# Nanobody mutations against an HTH cro/C1-type domain-containing protein

The target was an HTH cro/C1-type domain-containing protein from Bacillota: MEIDYKAIGQRIKIARIKKGITQEAIADIIDITPSHMSNVETGKTKVSLPTLIQIANALAVSVDVLLCDNVTSSKVIFENEAKEIFDDCDDYEIRTLVDLMKSAKEIMRKDRDRRNQFRN

The starting nanobody was: QVQLQESGGGLVQAGGSLRLSCAASGSISSPDYMGWYRQAPGKQRELVAAITSSGILLYANSVKGRFTISRDNAANTVYLQMNSLKPEDTAVYYCNVAYIPRGIFGDDYWGQGTQVTVSS

Co-folded model of the target and the binder:
């Protein structure tokens, strides 16, 4: 089984930036070097399970968030993202966004070249 | 809508003690993570201490052995007991609570900050 450590590293970076802390700060908490933390975030290092758990705890995220690109439950994650987008929308905004999503879905299934045939 | 009430900051002489508290209200469930960050003027924000709902404890190395984090799950309140305070502990301390749904975006809430000043 091949694990996409680059995807894991990207999700770690996103969570860290949302907390507003540096790689040095999180490295201090979990007792690793800043360069090791950088290599984890870029996927140059295959993060160990103990280190991944320490990172998840330090960033206050579930391990599921960090691993989701490597598991079959990715649809659930997108549903949660959509919920966060919709939570502050009024009925008009929701209807408009849903219509746009339906249109984009149809375009992706039909013929992408026809959508981008605007040449010259 | 989650609201955070911070208290316990102030001015203290080096070697003294302070106890910070932060109560979370407006949520149906208990926070998954509760913790304290700090930021001194011109410095980057750093995690000071955090506690998970399962009782896992995190401390910055600079505060280990001097600070103790605890939580009251019934009151959704986190405490930071700060002993043996040093001038370098001077900062604005921010309460942070997190509710971690499945997905890339968790619900993070931040307090307004409380000043801790340690005079020599």
């Amino acid at each position: 089984m091949e694990i996409d450590y680059k995807a894991i590293g990207q999700r770690i970076k996103i969570a860290r930036i949302k907390k507003g802390i540096t790689q040095e700060a999180i490295a201090d908490i979990i007792d690793i070097t800043p360069s090791h933390m950088s290599n984890v975030e870029t996927g140059k290092t295959k993060v160990s399970l103990p280190t991944l758990i320490q990172i998840a705890n330090a960033l206050a995220v579930s391990v599921d968030v960090l691993l989701c690109d490597n598991v079959t439950s990715s649809k659930v994650i997108f549903e949660n993202e959509a919920k966060e987008i919709f939570d502050d929308c009024d009925d008009y905004e929701i209807r408009t966004l849903v219509d746009l999503m339906k249109s984009a879905k149809e375009i992706m299934r039909k013929d992408r070249d026809r959508r981008n045939q605007f040449r010259n | 809508q989650v609201q955070l009430q911070e208290s316990g900051g102030g001015l203290v002489q080096a070697g003294g003690s302070l106890r910070l508290s932060c109560a979370a209200s407006g949520s149906i469930s208990s926070p998954d993570y509760m913790g304290w960050y700090r930021q001194a003027p011109g410095k980057q924000r750093e995690l000071v201490a955090a506690i998970t709902s399962s009782g896992i404890l995190l401390y910055a190395n600079s505060v280990k052995g001097r600070f103790t984090i605890s939580r009251d799950n019934a009151a959704n309140t986190v405490y930071l007991q700060m002993n043996s305070l040093k001038p370098e502990d001077t900062a604005v301390y921010y309460c942070n609570v997190a509710y971690i749904p499945r997905g890339i975006f968790g619900d993070d809430y931040w307090g307004q900050g409380t000043q801790v000043t340690v005079s020599s």

All structures and binding outcomes described here were predicted by computation, and none was measured in an assay.

## CDR2 and target Asn57

The first mutant carried p.Ile56Tyr in the binder's CDR2 loop (numbered sequentially, not by an antibody scheme) and was expected to be a stronger binder than the start. The starting nanobody had no reliable placement on the target, whereas this one settled with Tyr56 against target Asn57. A broad ring with a polar tip may suit an amide neighbour better than isoleucine does. This mutant became the working design.

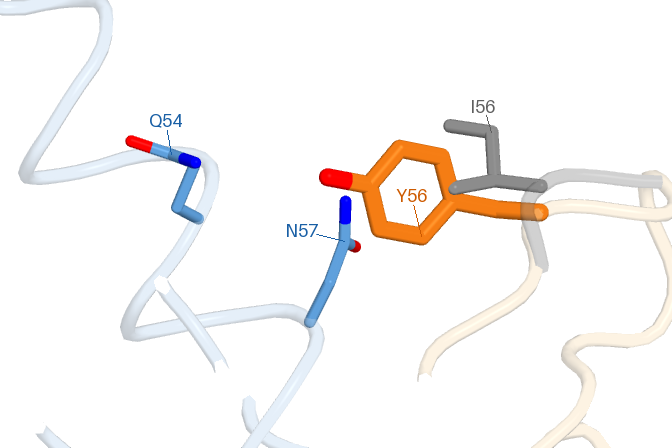
The p.Ile56Tyr site, with the old side chain in gray, the new one in orange, and target Gln54 and Asn57 in blue. The close-ups each come from a single predicted structure, whose polar contacts are dashed; only those that persist from model to model count as bonds in the text.

## CDR1 and CDR3

Adding p.Tyr33Trp/p.Gly103Gln/p.Asp108Met, one mutation in CDR1 and two in CDR3, was expected to give a weaker binder. Binder Tyr33 had hydrogen-bonded to the backbone of target Ala58 and rested on Ala60. Tryptophan touched target Lys19, Ile21, Leu59 and Ala60 but lost that bond. Binder Gln103 gave up glycine's backbone hydrogen bond to target Asp64, and Met108 stayed against target Lys19 without aspartate's salt bridge.

The nanobody also shifted, trading framework contacts with target Ile21, Thr22 and Ile29 for new ones at Lys19. The extra packing apparently did not repay these losses, and the mutations were dropped.

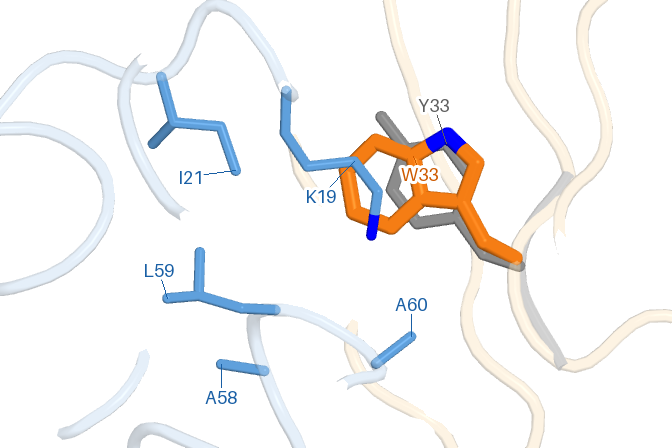
The p.Tyr33Trp site with target Lys19, Ile21, Ala58, Leu59 and Ala60, the old binder superimposed on the new pose.

With p.Tyr33Phe/p.Ile100Gln/p.Asp108Gln, the nanobody was expected to be a far weaker binder than the working design, and it could no longer be placed reliably. Phenylalanine lacks the hydroxyl needed to bond to target Ala58. Glutamine at binder position 100 put a polar group where isoleucine had lain against target Ala60, Val61 and Ser62, and at 108 it removed the charge facing target Lys19. Any of these could have contributed.

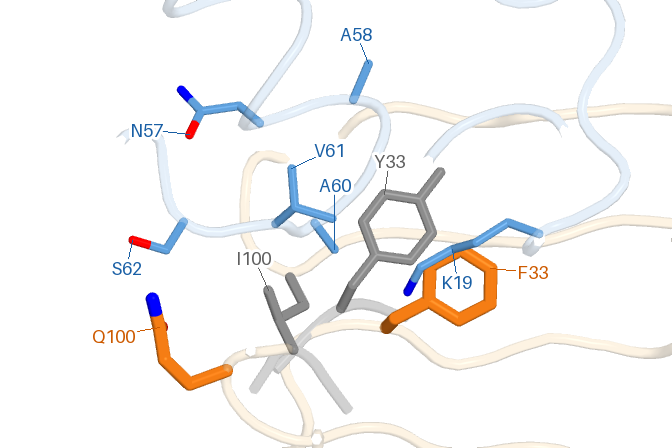
The p.Tyr33Phe/p.Ile100Gln sites with target Lys19, Asn57, Ala58 and Ala60 to Ser62.

The mutant p.Tyr33Phe/p.Tyr59Lys/p.Gly103Leu was also expected to be a much weaker binder, with no dependable pose. It again removed the hydroxyl at binder position 33. It also added a charge in CDR2, where Tyr59 had only grazed target Ile29, and replaced the flexible glycine beside target Asp64. The recurrence of Phe33 cast suspicion on the missing hydroxyl without isolating it.

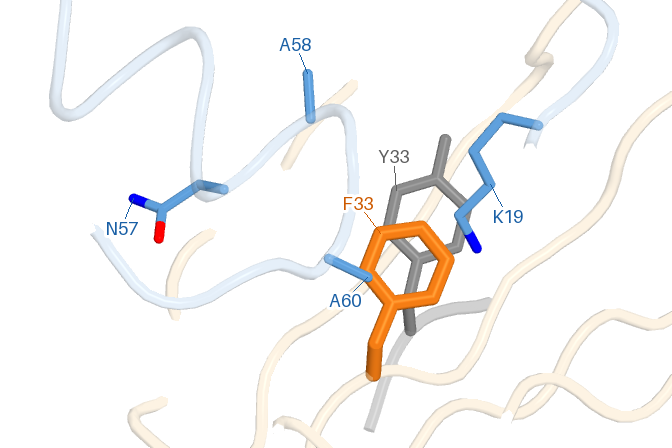
The p.Tyr33Phe site with target Lys19, Asn57, Ala58 and Ala60.

The single CDR3 mutation p.Pro101Arg was expected to leave binding about unchanged. Binder Pro101 had brushed target Ser62 and Glu84. Arginine formed a salt bridge with that glutamate, and binder Arg102 gained another with target Asp64. The new contacts did not explain the flat result, although charge pairs often barely repay the cost of shedding water and immobilizing long side chains. The working design kept its proline.

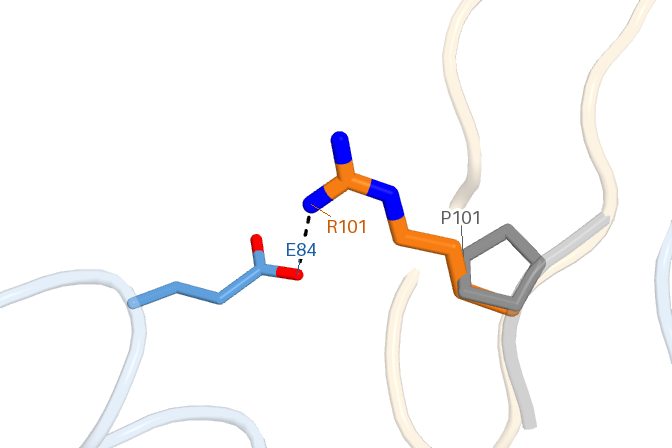
The p.Pro101Arg site with target Glu84.

Changing all three loops through p.Tyr33Val/p.Tyr56Arg/p.Arg102Ser was expected to produce a far weaker binder. No convincing complex emerged. Valine could not supply binder Tyr33's hydrogen bond, arginine replaced the ring lying on target Asn57, and serine shortened a side chain that had lightly touched target Ser62, Asp64 and Asn80. Their separate costs could not be told apart.

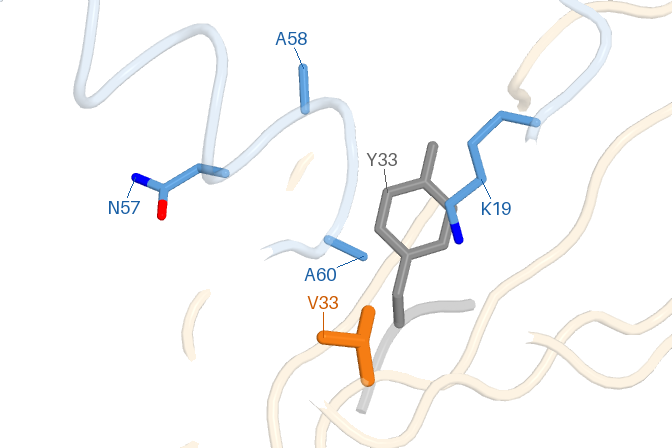
The p.Tyr33Val site with target Lys19, Asn57, Ala58 and Ala60.

## CDR3 near target Lys19 and Ala60 to Ser62

The CDR3 mutant p.Ile100Met/p.Pro101His/p.Asp108Glu was expected to be a much weaker binder and had no trustworthy placement. Two of its mutations looked mild: methionine kept a hydrophobic group for target Ala60 to Ser62, and glutamate kept a negative charge for target Lys19. Shape and length may therefore have mattered, though histidine also removed proline's restraint on the loop.

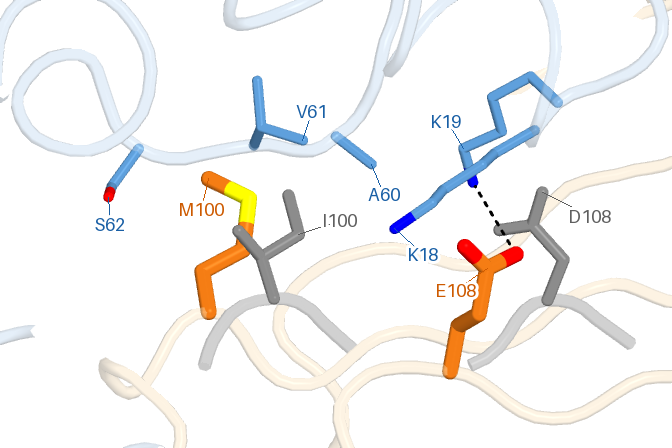
The p.Ile100Met/p.Asp108Glu sites with target Lys18, Lys19 and Ala60 to Ser62.

On its own, p.Ile100Trp was expected to make the nanobody a far weaker binder. Binder Ile100 had fitted against target Ala60, Val61 and Ser62, but with tryptophan no reliable pose remained. That stretch probably offered room for a compact, branched side chain and too little for a rigid double ring.

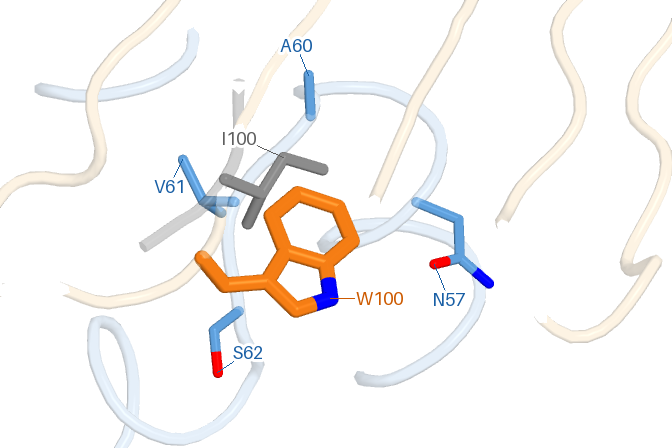
The p.Ile100Trp site with target Asn57, Ala60, Val61 and Ser62.

The combination p.Tyr56Leu/p.Ile100Trp/p.Gly103Ile was likewise expected to be a far weaker binder, without a settled pose. Because Trp100 alone had been enough to do this, the result said little about leucine beside target Asn57 or isoleucine beside target Asp64.

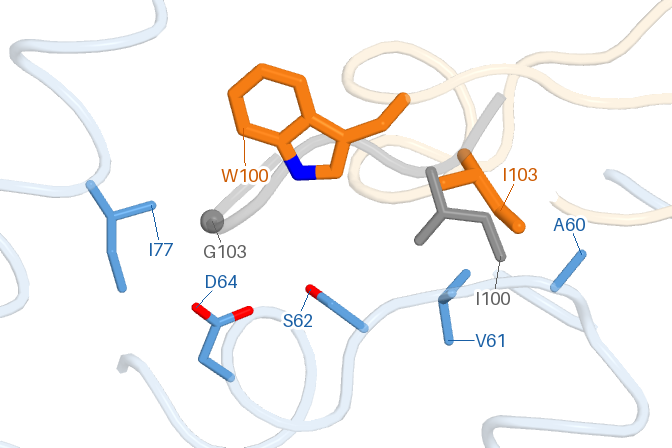
The p.Ile100Trp/p.Gly103Ile sites, overlaid on the working design's pose, with target Ala60 to Ser62, Asp64 and Ile77.

At the base of CDR3, p.Asn96Trp was expected to yield a much weaker binder. Binder Asn96 had hydrogen-bonded to target Lys19, and the mutant could not be positioned with confidence. Tryptophan has no side-chain oxygen to accept that bond, and its bulk may also have crowded the lysine.

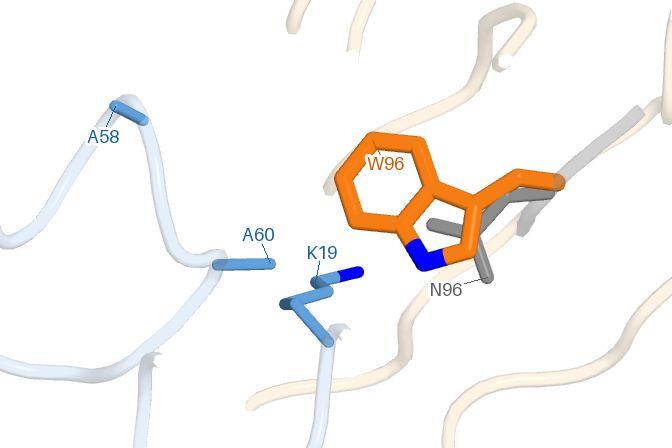
The p.Asn96Trp site, overlaid on the working design's pose, with target Lys19, Ala58 and Ala60.

## The middle and end of CDR3

With p.Gly103Phe, the nanobody was expected to be a stronger binder. Glycine's backbone hydrogen bond to target Asp64 gave way to a phenylalanine lying against the same residue. Binder Arg102 gained a salt bridge with target Asp64 and a backbone hydrogen bond to target Ser62, while binder Tyr33 came against target Lys19.

The ring may have both added surface and helped seat the loop. Glutamine, leucine and isoleucine had appeared here only alongside other mutations, so those results had never shown that glycine was required. Phe103 joined Tyr56 in the working design.

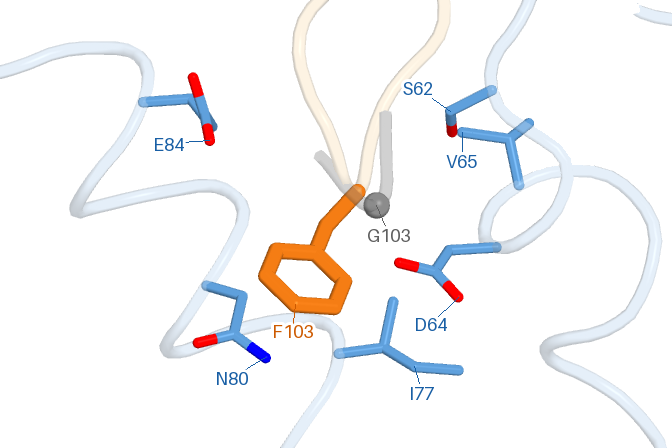
The p.Gly103Phe site with target Ser62, Asp64, Val65, Ile77, Asn80 and Glu84.

Next door, p.Arg102Phe was expected to give a far weaker binder than this updated design. Binder Arg102 had lain against target Asp64, paired with its charge and bonded through the backbone to target Ser62. The mutant had no credible pose. Phenylalanine keeps the backbone groups but cannot form a salt bridge, so the lost charge was a plausible cause.

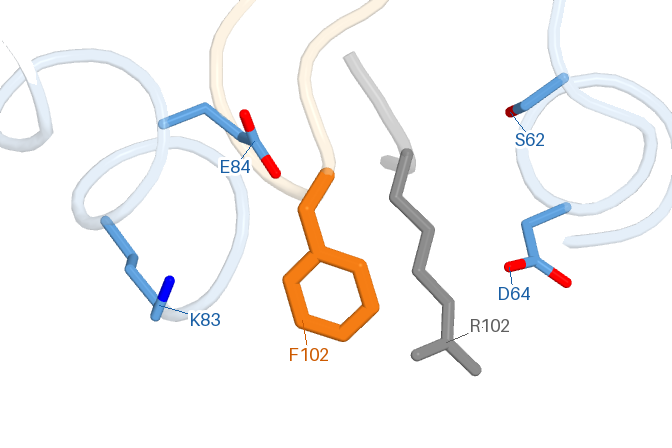
The p.Arg102Phe site, overlaid on the working design's pose, with target Ser62, Asp64, Lys83 and Glu84.

The single mutant p.Asp108Glu was expected to be a much weaker binder. Binder Asp108 had sat against target Lys19 in a salt bridge, and one extra methylene left the complex without a reliable arrangement. Charge alone was evidently insufficient, perhaps because the longer side chain placed it badly. The contacts did not fully explain the severity, since the earlier mutant containing uncharged Met108 had retained a pose.

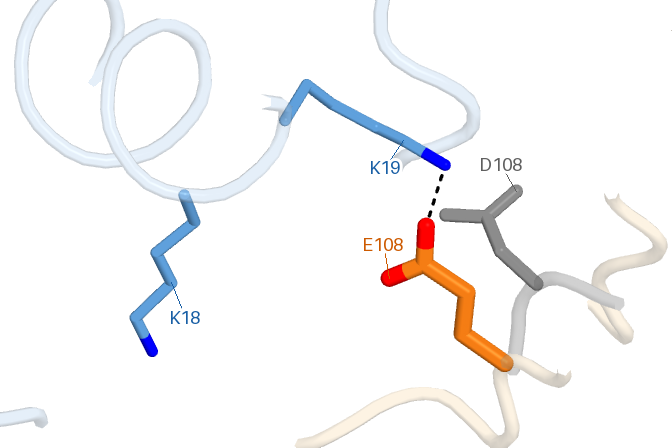
The p.Asp108Glu site with target Lys18 and Lys19.

## The CDR2 and CDR3 surfaces

The mutant p.Tyr59Phe/p.Pro101Arg/p.Ile104Lys was expected to be a stronger binder. Binder Phe59 grazed target Ile29 as tyrosine had. Arg101 formed a salt bridge with target Asp87 and a backbone hydrogen bond to target Ser62, where proline had made only light contact. Lys104 kept isoleucine's slight touch on target Val65 and also brushed Asn80 and Glu84. Elsewhere, binder Phe103 reached target Val76, and binder Leu58 lost contact with target Asn57.

Added positive charge plausibly suited this acidic part of the target. However, Arg101 alone had made little difference in an earlier background, and no single mutation could be credited. All three entered the working design.

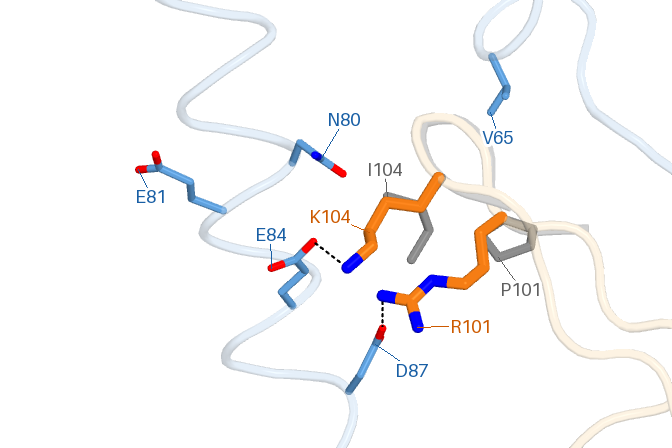
The p.Pro101Arg/p.Ile104Lys sites with target Val65, Asn80, Glu81, Glu84 and Asp87.

Introducing p.Leu58Lys/p.Ile100Phe/p.Arg102Tyr was expected to make a far weaker binder, and no dependable complex was found. Lysine brought a charge to where binder Leu58 had nestled against nonpolar target Ile29 and Ala58. Phe100 and Tyr102 resembled the aromatic replacements that had each been costly alone, so all three mutations were suspect.

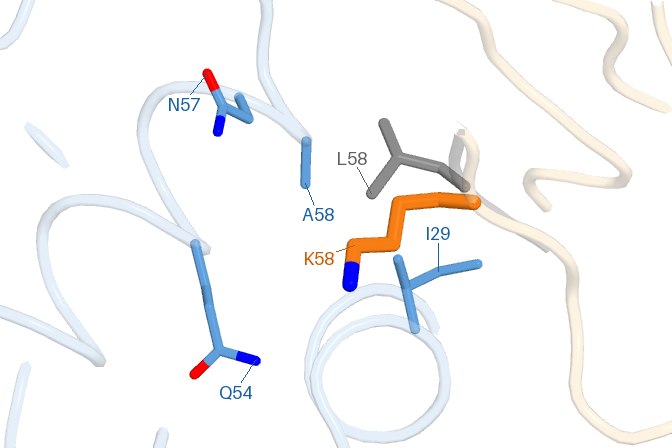
The p.Leu58Lys site, overlaid on the working design's pose, with target Ile29, Gln54, Asn57 and Ala58.

The mutant p.Arg102Tyr/p.Phe103Pro/p.Phe105Asp was expected to be a much weaker binder, although it kept a pose. Binder Tyr102 touched target Asp64, Val65 and Ile77 but lost arginine's salt bridge and backbone bond. Pro103 met only target Ile77, where phenylalanine had covered Asp64, Val76 and Asn80.

Binder Phe105 had nestled among target Arg11, Ile14, Ala15, Lys18, Val61 and Val65, whereas aspartate kept only Lys18, with which it formed a salt bridge. Binder Tyr33 and Trp110 also left target Lys19, and Arg101 lost its bond to target Ser62. The new charge pair apparently could not offset such widespread losses, and the mutations were dropped.

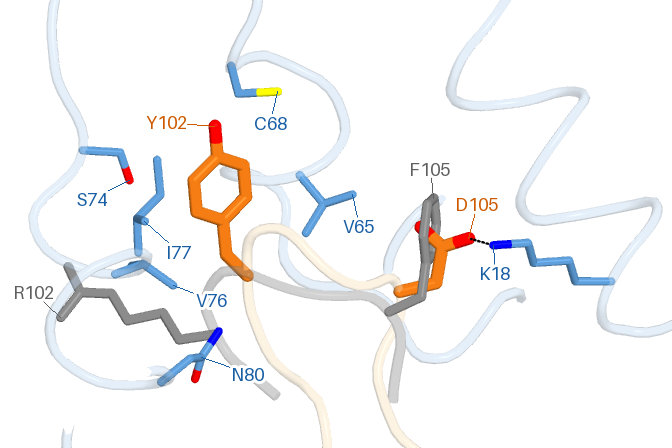
The p.Arg102Tyr/p.Phe105Asp sites with target Lys18, Val65, Cys68, Ser74, Val76, Ile77 and Asn80.

## The whole interface

The best design overall carried p.Ile56Tyr/p.Tyr59Phe/p.Pro101Arg/p.Gly103Phe/p.Ile104Lys. It was expected to be a far stronger binder than the start, and its interface was modelled with confidence.

Its sequence was: QVQLQESGGGLVQAGGSLRLSCAASGSISSPDYMGWYRQAPGKQRELVAAITSSGYLLFANSVKGRFTISRDNAANTVYLQMNSLKPEDTAVYYCNVAYIRRFKFGDDYWGQGTQVTVSS

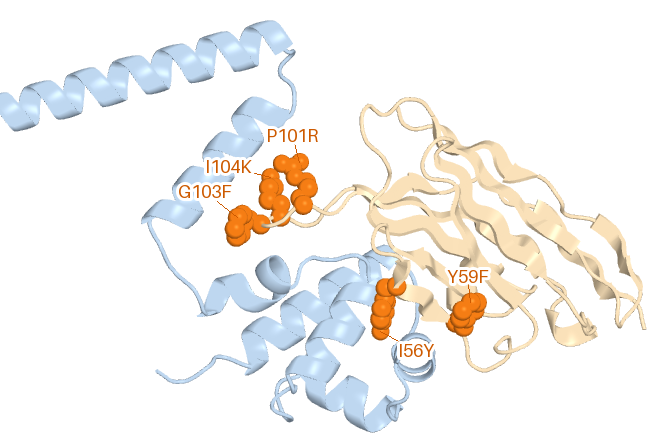
The final complex, with the target in pale blue, the binder in pale orange and side chains that differ from the start as orange spheres.

The predictions favored a binder that surrounded target Lys19 with short polar side chains, Asn96 and Asp108, backed by the rings of Tyr33 and Trp110. Along target Asn57 to Ser62, they favored tyrosines at binder positions 33 and 56 and compact hydrophobic residues at 58 and 100, though 33 and 58 were never changed alone. Unmutated framework residues extended the interface, including binder Asn61 and Lys64 at target Asp28 and Asp31.

In the middle of CDR3, the predictions favored Arg102 opposite target Asp64 and a ring at 103. On evidence from combined mutations, they also favored Phe105 in its largely nonpolar pocket and positive residues at 101 and 104 near target Glu84 and Asp87. They argued against large rings at binder positions 96 and 100, lengthening Asp108, removing the charge at 102 and, less certainly, giving up the hydroxyl of Tyr33.